How does a binder grip a helical surface on which oily and aromatic side chains lie between acidic ones on one side and lysines on the other? It has to cover the nonpolar groups without stranding a charge away from water. That is the problem posed here by a type II toxin-antitoxin system RelE/ParE family toxin from Saprospirales.

The target sequence: MALRLEWTERAIIHLEELLNYWEDRNASKTYSLKLYSWIQTALKLLSYYPKSGRKTDNKRLFKKTVKDYFIYYTFDTNTLTIIAIIDIRRDPEYLKKFENIKIRH

The starting binder, a nanobody: QVQLVESGGGLVQAGGSLRLSCAASGRTLSHYVTGWFRQAPGKERDIVAAISSSGSSTYYADSVKGRFTISRDNAKNTVYLQMNSLKPEDTAVYYCNAFAISRRRRRIDDSWGQGTQVTVSS

Every structure and outcome here is a prediction, and none rests on measured binding. Residues are numbered sequentially along each chain, without an antibody numbering scheme.

At the start, all three of the binder's CDR loops gather around target Y36. CDR3 also reaches target W7, E9, I12, L15 and E16, while the framework meets target S37, Q40 and K44. Each design is compared with the parent sequence, the best one so far. Residues belong to the binder unless marked as the target's.

## Design 1: CDR2 polarity

What does S57->Q + Y59->D do? Predicted affinity decreases sharply. In the parent, S57 rests against target K29, and Y59 covers target L33 and K34. Now the binder shifts: Q57 hydrogen-bonds to the backbone of target A27, D59 to target S28, and V33, G35 and F37 let go of target Y36. The new polar bonds seem a poor trade for the lost packing, and the parent stays.

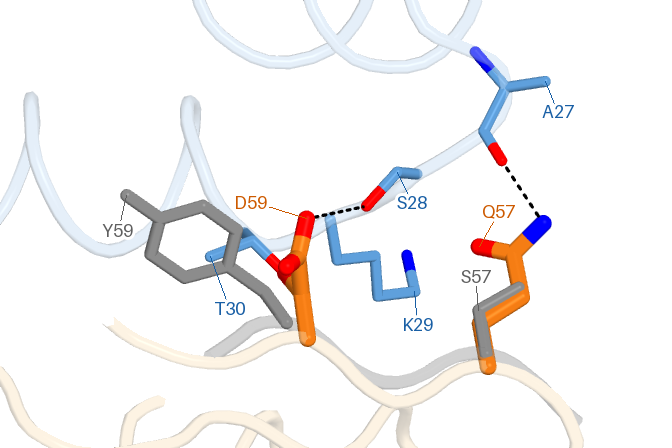
S57->Q + Y59->D near target A27, S28, K29 and T30, with the old binder laid onto the new pose, old side chains gray, new ones orange and target residues blue. Each close-up shows one of several predicted models, with close polar atoms joined by dashes; the description keeps to bonds found in a majority of the models.

## Design 2: CDR3 hydrophobics

How does F99->W + R103->I fare? It is predicted to be very harmful. F99 originally touches target L15, Y36 and Q40, and R103 forms a salt bridge with target E16. The mutant docks differently, with W99 against target L5, Q40, L43 and K44, and I103 against target L15 and Y36. The larger ring may not fit the original site. Neither mutation is kept.

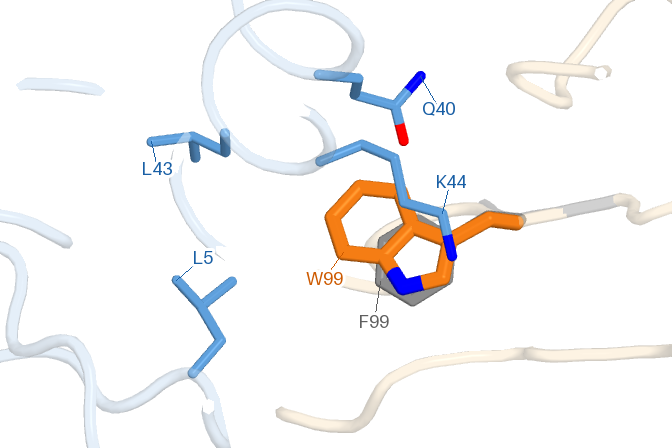
F99->W near target L5, Q40, L43 and K44, with the old binder laid onto the new pose.

## Design 3: Serine and methionine

What follows from G35->S + I51->M? Predicted affinity decreases, so the parent stands. The backbone of G35 in CDR1 hydrogen-bonds to target Y36. Serine makes no lasting contact, and V33, F37 and A50 also lose that tyrosine. Position 51 only grazes target L33 either way, which suggests that the added side chain at 35 is the trouble.

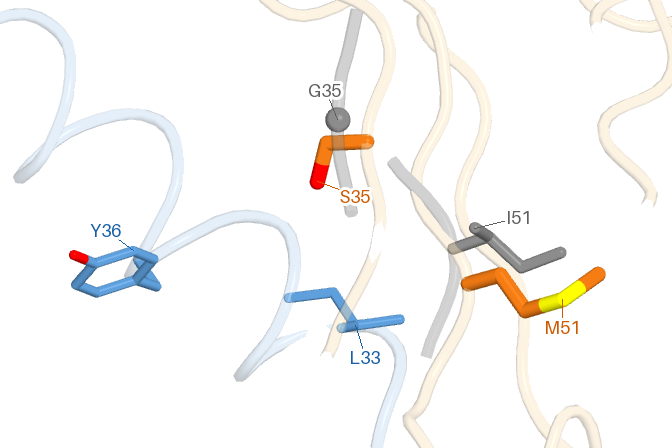
G35->S + I51->M with target L33 and Y36.

## Design 4: CDR3 charge

How does the binder respond to I101->R + D110->Y? Predicted affinity decreases greatly, and the pair is dropped. In the parent, I101 lies against target L15 and E16, and D110 hydrogen-bonds to target Q40. The mutant cannot be placed reliably on the target, so there are no new contacts to explain the result.

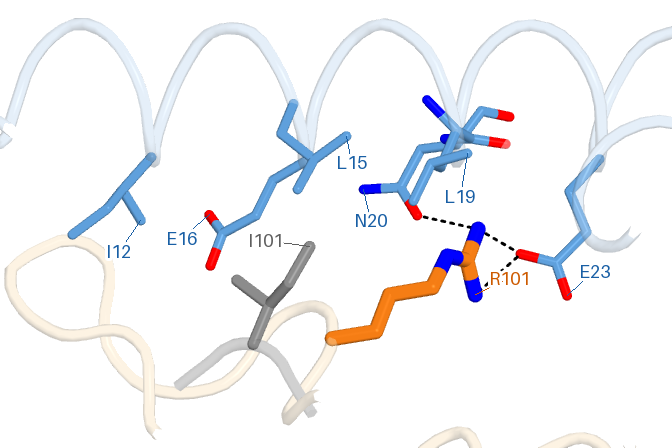
I101->R with target I12, L15, E16 and L19.

## Design 5: Leucine and isoleucine

What is the effect of G35->L + R107->I? The pair is predicted to be harmful and is discarded. L35 touches target Y36 and S37, but the glycine's backbone hydrogen bond is gone, and V33, F37 and A50 again lose target Y36. Position 107 in CDR3 only brushes target I12 before and after. Leucine probably intrudes on space that the tyrosine needs.

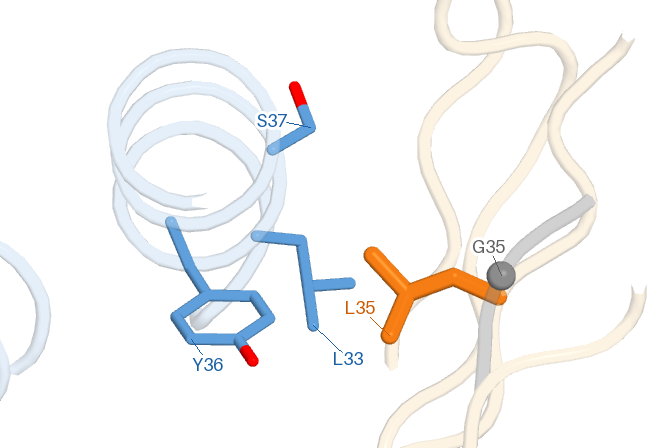
G35->L with target L33, Y36 and S37.

## Design 6: Valine and asparagine

What happens with I101->V + D110->N? Predicted affinity increases, and this becomes the parent sequence. Both CDR3 positions keep their partners: V101 sits against target L15 and E16, and N110 hydrogen-bonds to target Q40. Elsewhere, F37, R45 and R103 gain target S37, T41 and I13 respectively, while F99 leaves target Q40. A neutral amide may be cheaper to bury than a carboxylate, though the credit cannot be divided between the mutations.

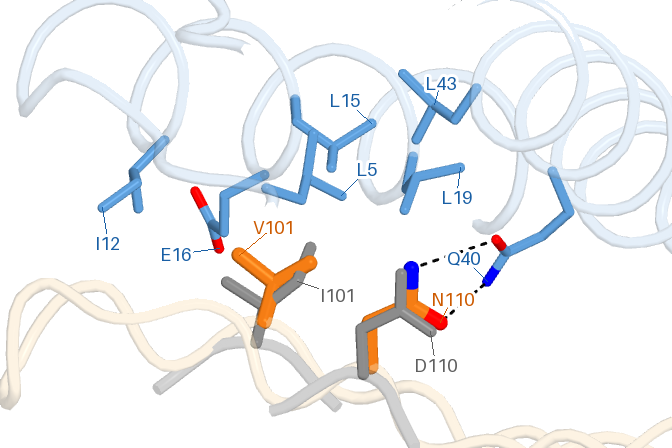
I101->V + D110->N with target L15, E16, Q40 and neighbouring residues.

## Design 7: Alanine and phenylalanine

Where does G35->A + R106->F lead? Predicted affinity decreases, and the parent is retained. A35 touches target Y36 without the backbone hydrogen bond, and A50 loses that ring. In CDR3, F106 lies against target E9 and I13 but gives up arginine's salt bridge to that glutamate. Either change could matter, although the earlier results at 35 suggest that even a methyl group is too much.

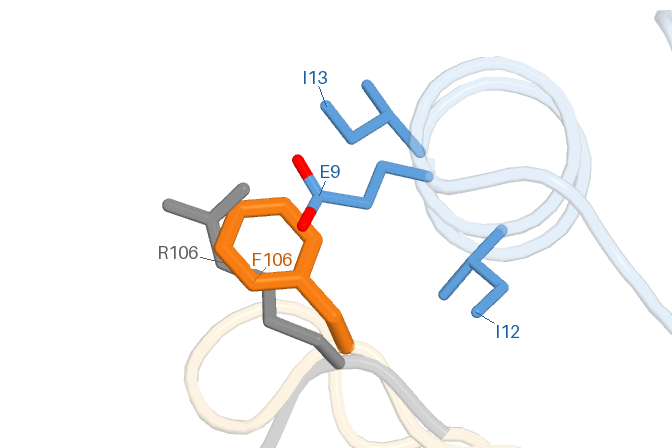
R106->F with target E9, I12 and I13.

## Design 8: Positions 50 and 97

What does A50->I + N97->M bring? A large decrease in predicted affinity rules it out. A50 in CDR2 fits against target L33 and Y36, while N97 in CDR3 hydrogen-bonds to target Y36 and Q40. No dependable model of the mutant complex emerges. Crowding at 50 and the loss of the amide at 97 are plausible causes, inferred from the parent alone.

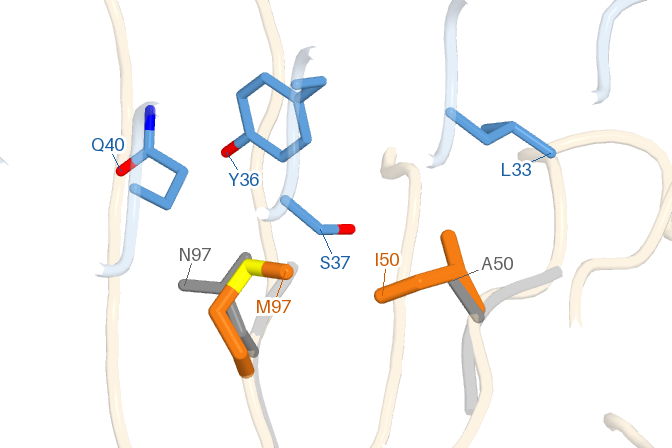
A50->I + N97->M with target L33, Y36, S37 and Q40.

## Design 9: Two isoleucines

Does I51->L + I108->F matter? It is predicted to be harmless but no help, so the parent stays. L51 still skims target L33, and F108 in CDR3 covers target W7 and I12 as isoleucine does. R103 and R106 lose their salt bridges to target E17 and E9, while F99 gains target L19 and R103 gains a backbone hydrogen bond with target E16. These changes may offset one another.

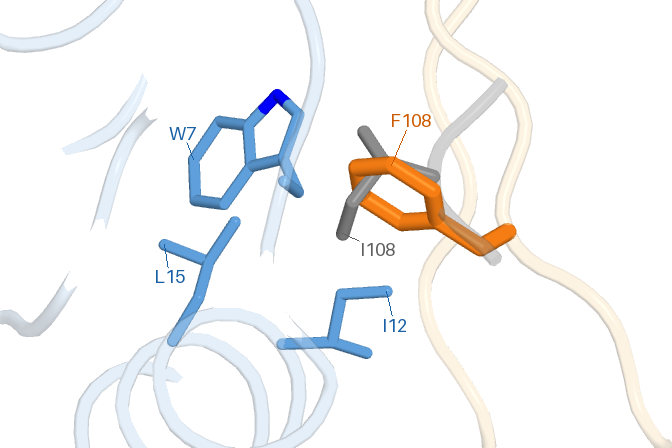
I108->F with target W7, I12 and L15.

## Design 10: Tyrosine out, tyrosine in

How does Y59->V + N97->Y turn out? Predicted affinity decreases steeply, and neither mutation is carried forward. They remove the ring that covers target L33 and K34 and the amide that bonds to target Y36 and Q40. The mutant's placement is too uncertain to read contacts from. Both positions have now appeared twice in large losses, though never alone.

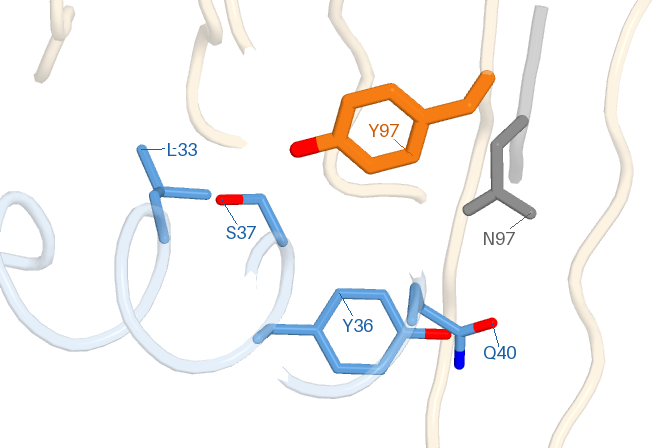
N97->Y with target L33, Y36, S37 and Q40.

## Design 11: Positions 58 and 103

What comes of T58->I + R103->Q? Predicted affinity is about unchanged, and the parent remains. Position 58 in CDR2 hardly reaches target T30 and L33 in either form. Q103 keeps arginine's packing against target I13 and E16 but lacks its salt bridges to target E16 and E17. Those bridges seem to add little, as is common when water competes for the charges.

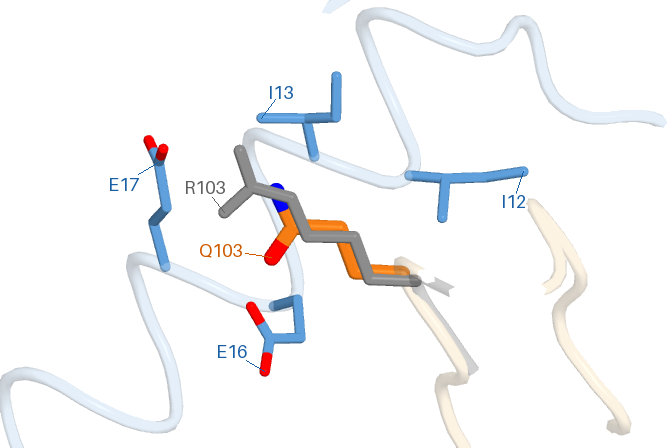
R103->Q with target I12, I13, E16 and E17.

## Design 12: Aspartate and valine

What does S54->D + I108->V change? It is predicted to be helpful, and both mutations join the parent sequence. S54 in CDR2 has no stable partner, whereas D54 forms a salt bridge with target K29. V108 keeps target W7 but loses target I12, and R103 loses its bridge to target E16. The new charge pair is an appealing explanation, but it is not tested separately.

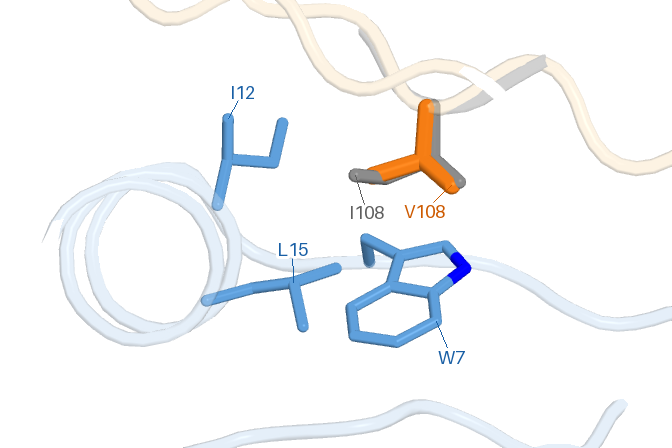
I108->V with target W7, I12 and L15.

## Design 13: Resizing two side chains

How does V33->I + F99->L compare? Predicted affinity increases, giving a new parent sequence. Both positions stay on target Y36, although 33 in CDR1 gives up target L33 and 99 in CDR3 gives up target L15. V108 now reaches target L15, and D54 settles against target K29. Enlarging one side chain while shrinking the other may improve the fit around the tyrosine.

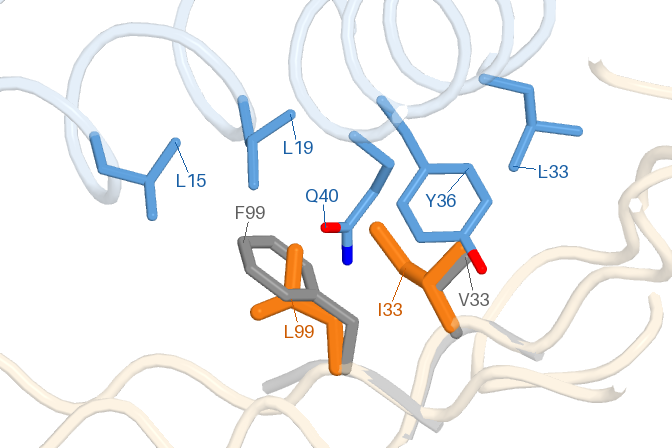
V33->I + F99->L with target L15, L19, L33, Y36 and Q40.

## Design 14: Charges in two loops

What is the result of S52->D + R103->I? Predicted affinity holds about level, and the pair is not adopted. D52 in CDR2 adds a salt bridge to serine's contact with target K29, but D54 no longer presses against that lysine, so a second acid may be redundant. I103 retains target I13 and E16 without the bridge to target E17. This suggests that tryptophan was the larger problem in design 2.

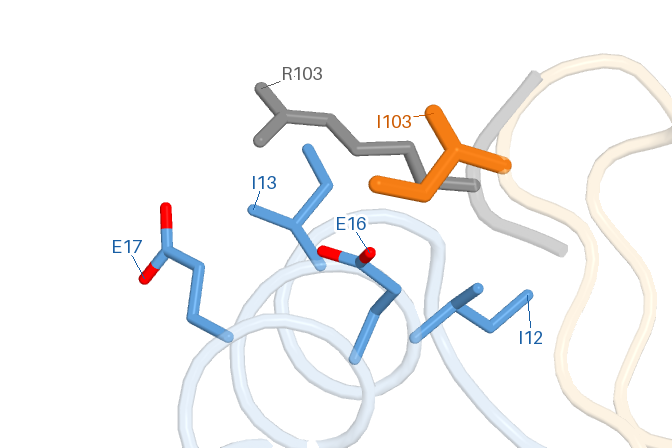
R103->I with target I12, I13, E16 and E17.

## Design 15: Methionine and asparagine

What about A50->M + R103->N? The combination is predicted to be very harmful and is set aside. M50 adds target S37 to alanine's contacts, but G35 and F37 lose their hold on target Y36. N103 exchanges arginine's packing and salt bridge for a backbone hydrogen bond with target E16. Since 103 has tolerated other replacements, bulk at 50 is the likelier cause, in line with design 8.

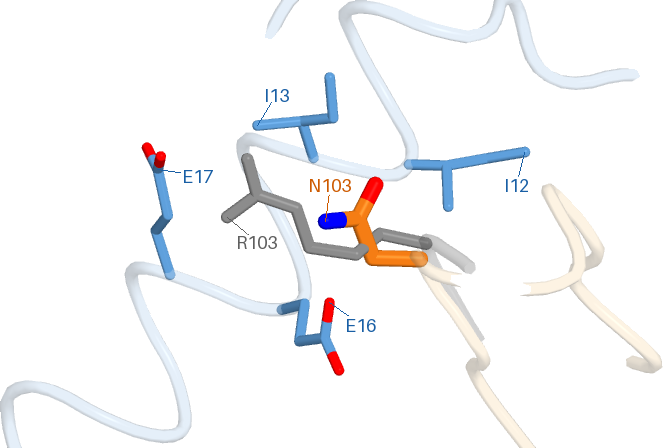
R103->N with target I12, I13, E16 and E17.

## Design 16: Neighbouring serines

How does CDR2 take S56->G + S57->K? Predicted affinity decreases, leaving the parent in place. S57 rests on target K29 and S56 just brushes it, but neither replacement finds a steady partner. S52 and D54 also lose that lysine, salt bridge included. Repulsion between like charges could be responsible, as could a loop loosened by glycine.

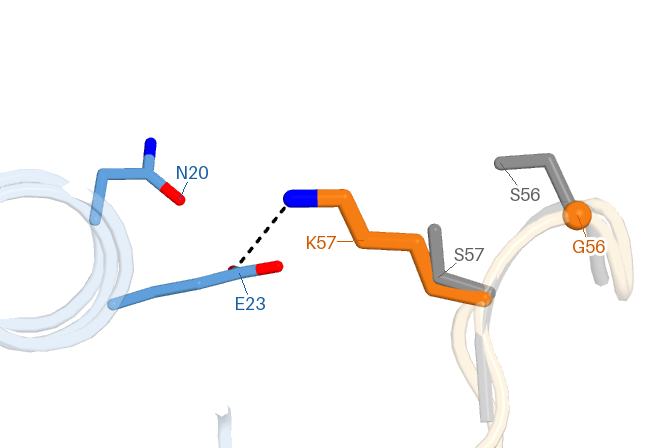
S56->G + S57->K with target N20 and E23, the old binder laid onto the new pose.

## Design 17: Positions 58 and 102

Does T58->S + S102->F make a difference? It is predicted to be harmless, with no gain to carry forward. S58 stays at the fringe of target T30 and L33. In CDR3, S102 grazes target I12, and F102 makes no persistent contact. D54 loses its packing against target K29, apparently at little cost. A large hydrophobic group presumably adds nothing without a surface to cover.

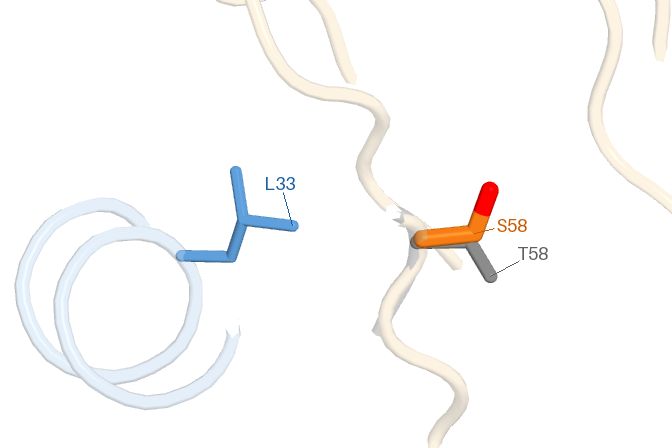
T58->S with target L33.

## Design 18: Isoleucine and glycine

What does V101->I + R106->G do? Predicted affinity stays about the same, and the parent is kept. I101 meets target L15 and E16 just as valine does. G106 gives up the packing and salt bridge with target E9 and only skims target I12. Unless the two effects cancel, that bridge is dispensable and the gain in design 6 probably owes more to N110.

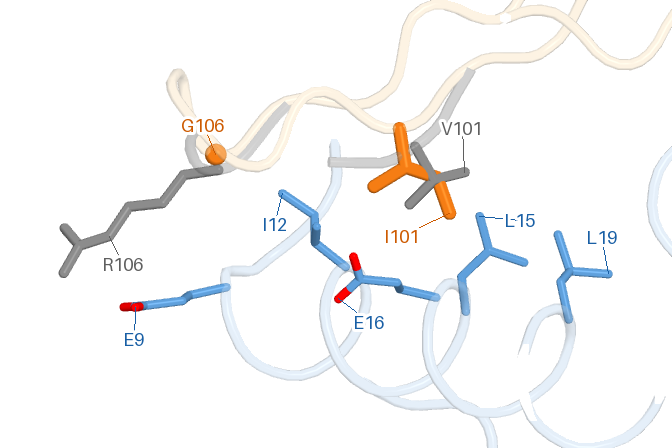
V101->I + R106->G with target E9, I12, L15, E16 and L19.

## What the predictions favor

The best sequence is design 13, whose predicted affinity is far above that of the start and whose interface is modelled with confidence. It carries V33->I + S54->D + F99->L + I101->V + I108->V + D110->N.

Its sequence: QVQLVESGGGLVQAGGSLRLSCAASGRTLSHYITGWFRQAPGKERDIVAAISSDGSSTYYADSVKGRFTISRDNAKNTVYLQMNSLKPEDTAVYYCNALAVSRRRRRVDNSWGQGTQVTVSS

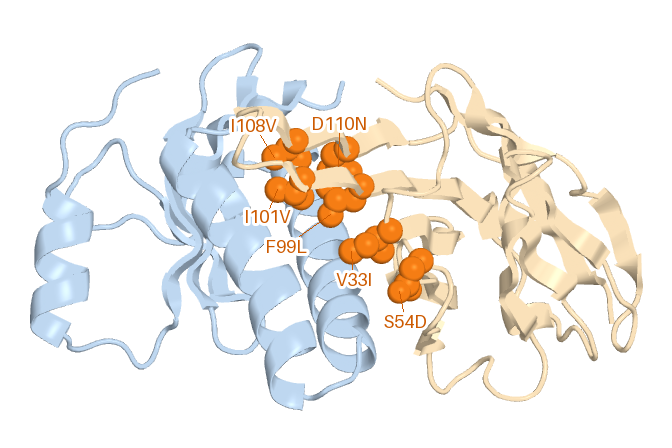
The whole final complex, with the target pale blue, the binder pale orange and the side chains that differ from the start as orange spheres.

Because mutations come in pairs, preferences at single positions are inferences. Above all, the predictions favor a snug pocket for target Y36: glycine at 35, a small alanine at 50 and a hydrogen-bonding asparagine at 97, lined by F37 and medium aliphatic side chains at 33 and 99.

Around that pocket, they favor an aromatic residue at 59 over target L33 and K34, a neutral amide at 110 for target Q40, and hydrophobic side chains at 101 and 108 for target L15 and W7. Target K29 is best met by an acid at 54 with small serines nearby, and a second acid adds no clear benefit. The arginine salt bridges from 103 and 106 appear optional.

The predictions argue against any side chain at 35, bulk at 50, replacing N97 or Y59, tryptophan at 99, arginine at 101 together with tyrosine at 110, and a positive charge beside target K29. A new contact is unlikely to pay if making it pulls the binder away from target Y36.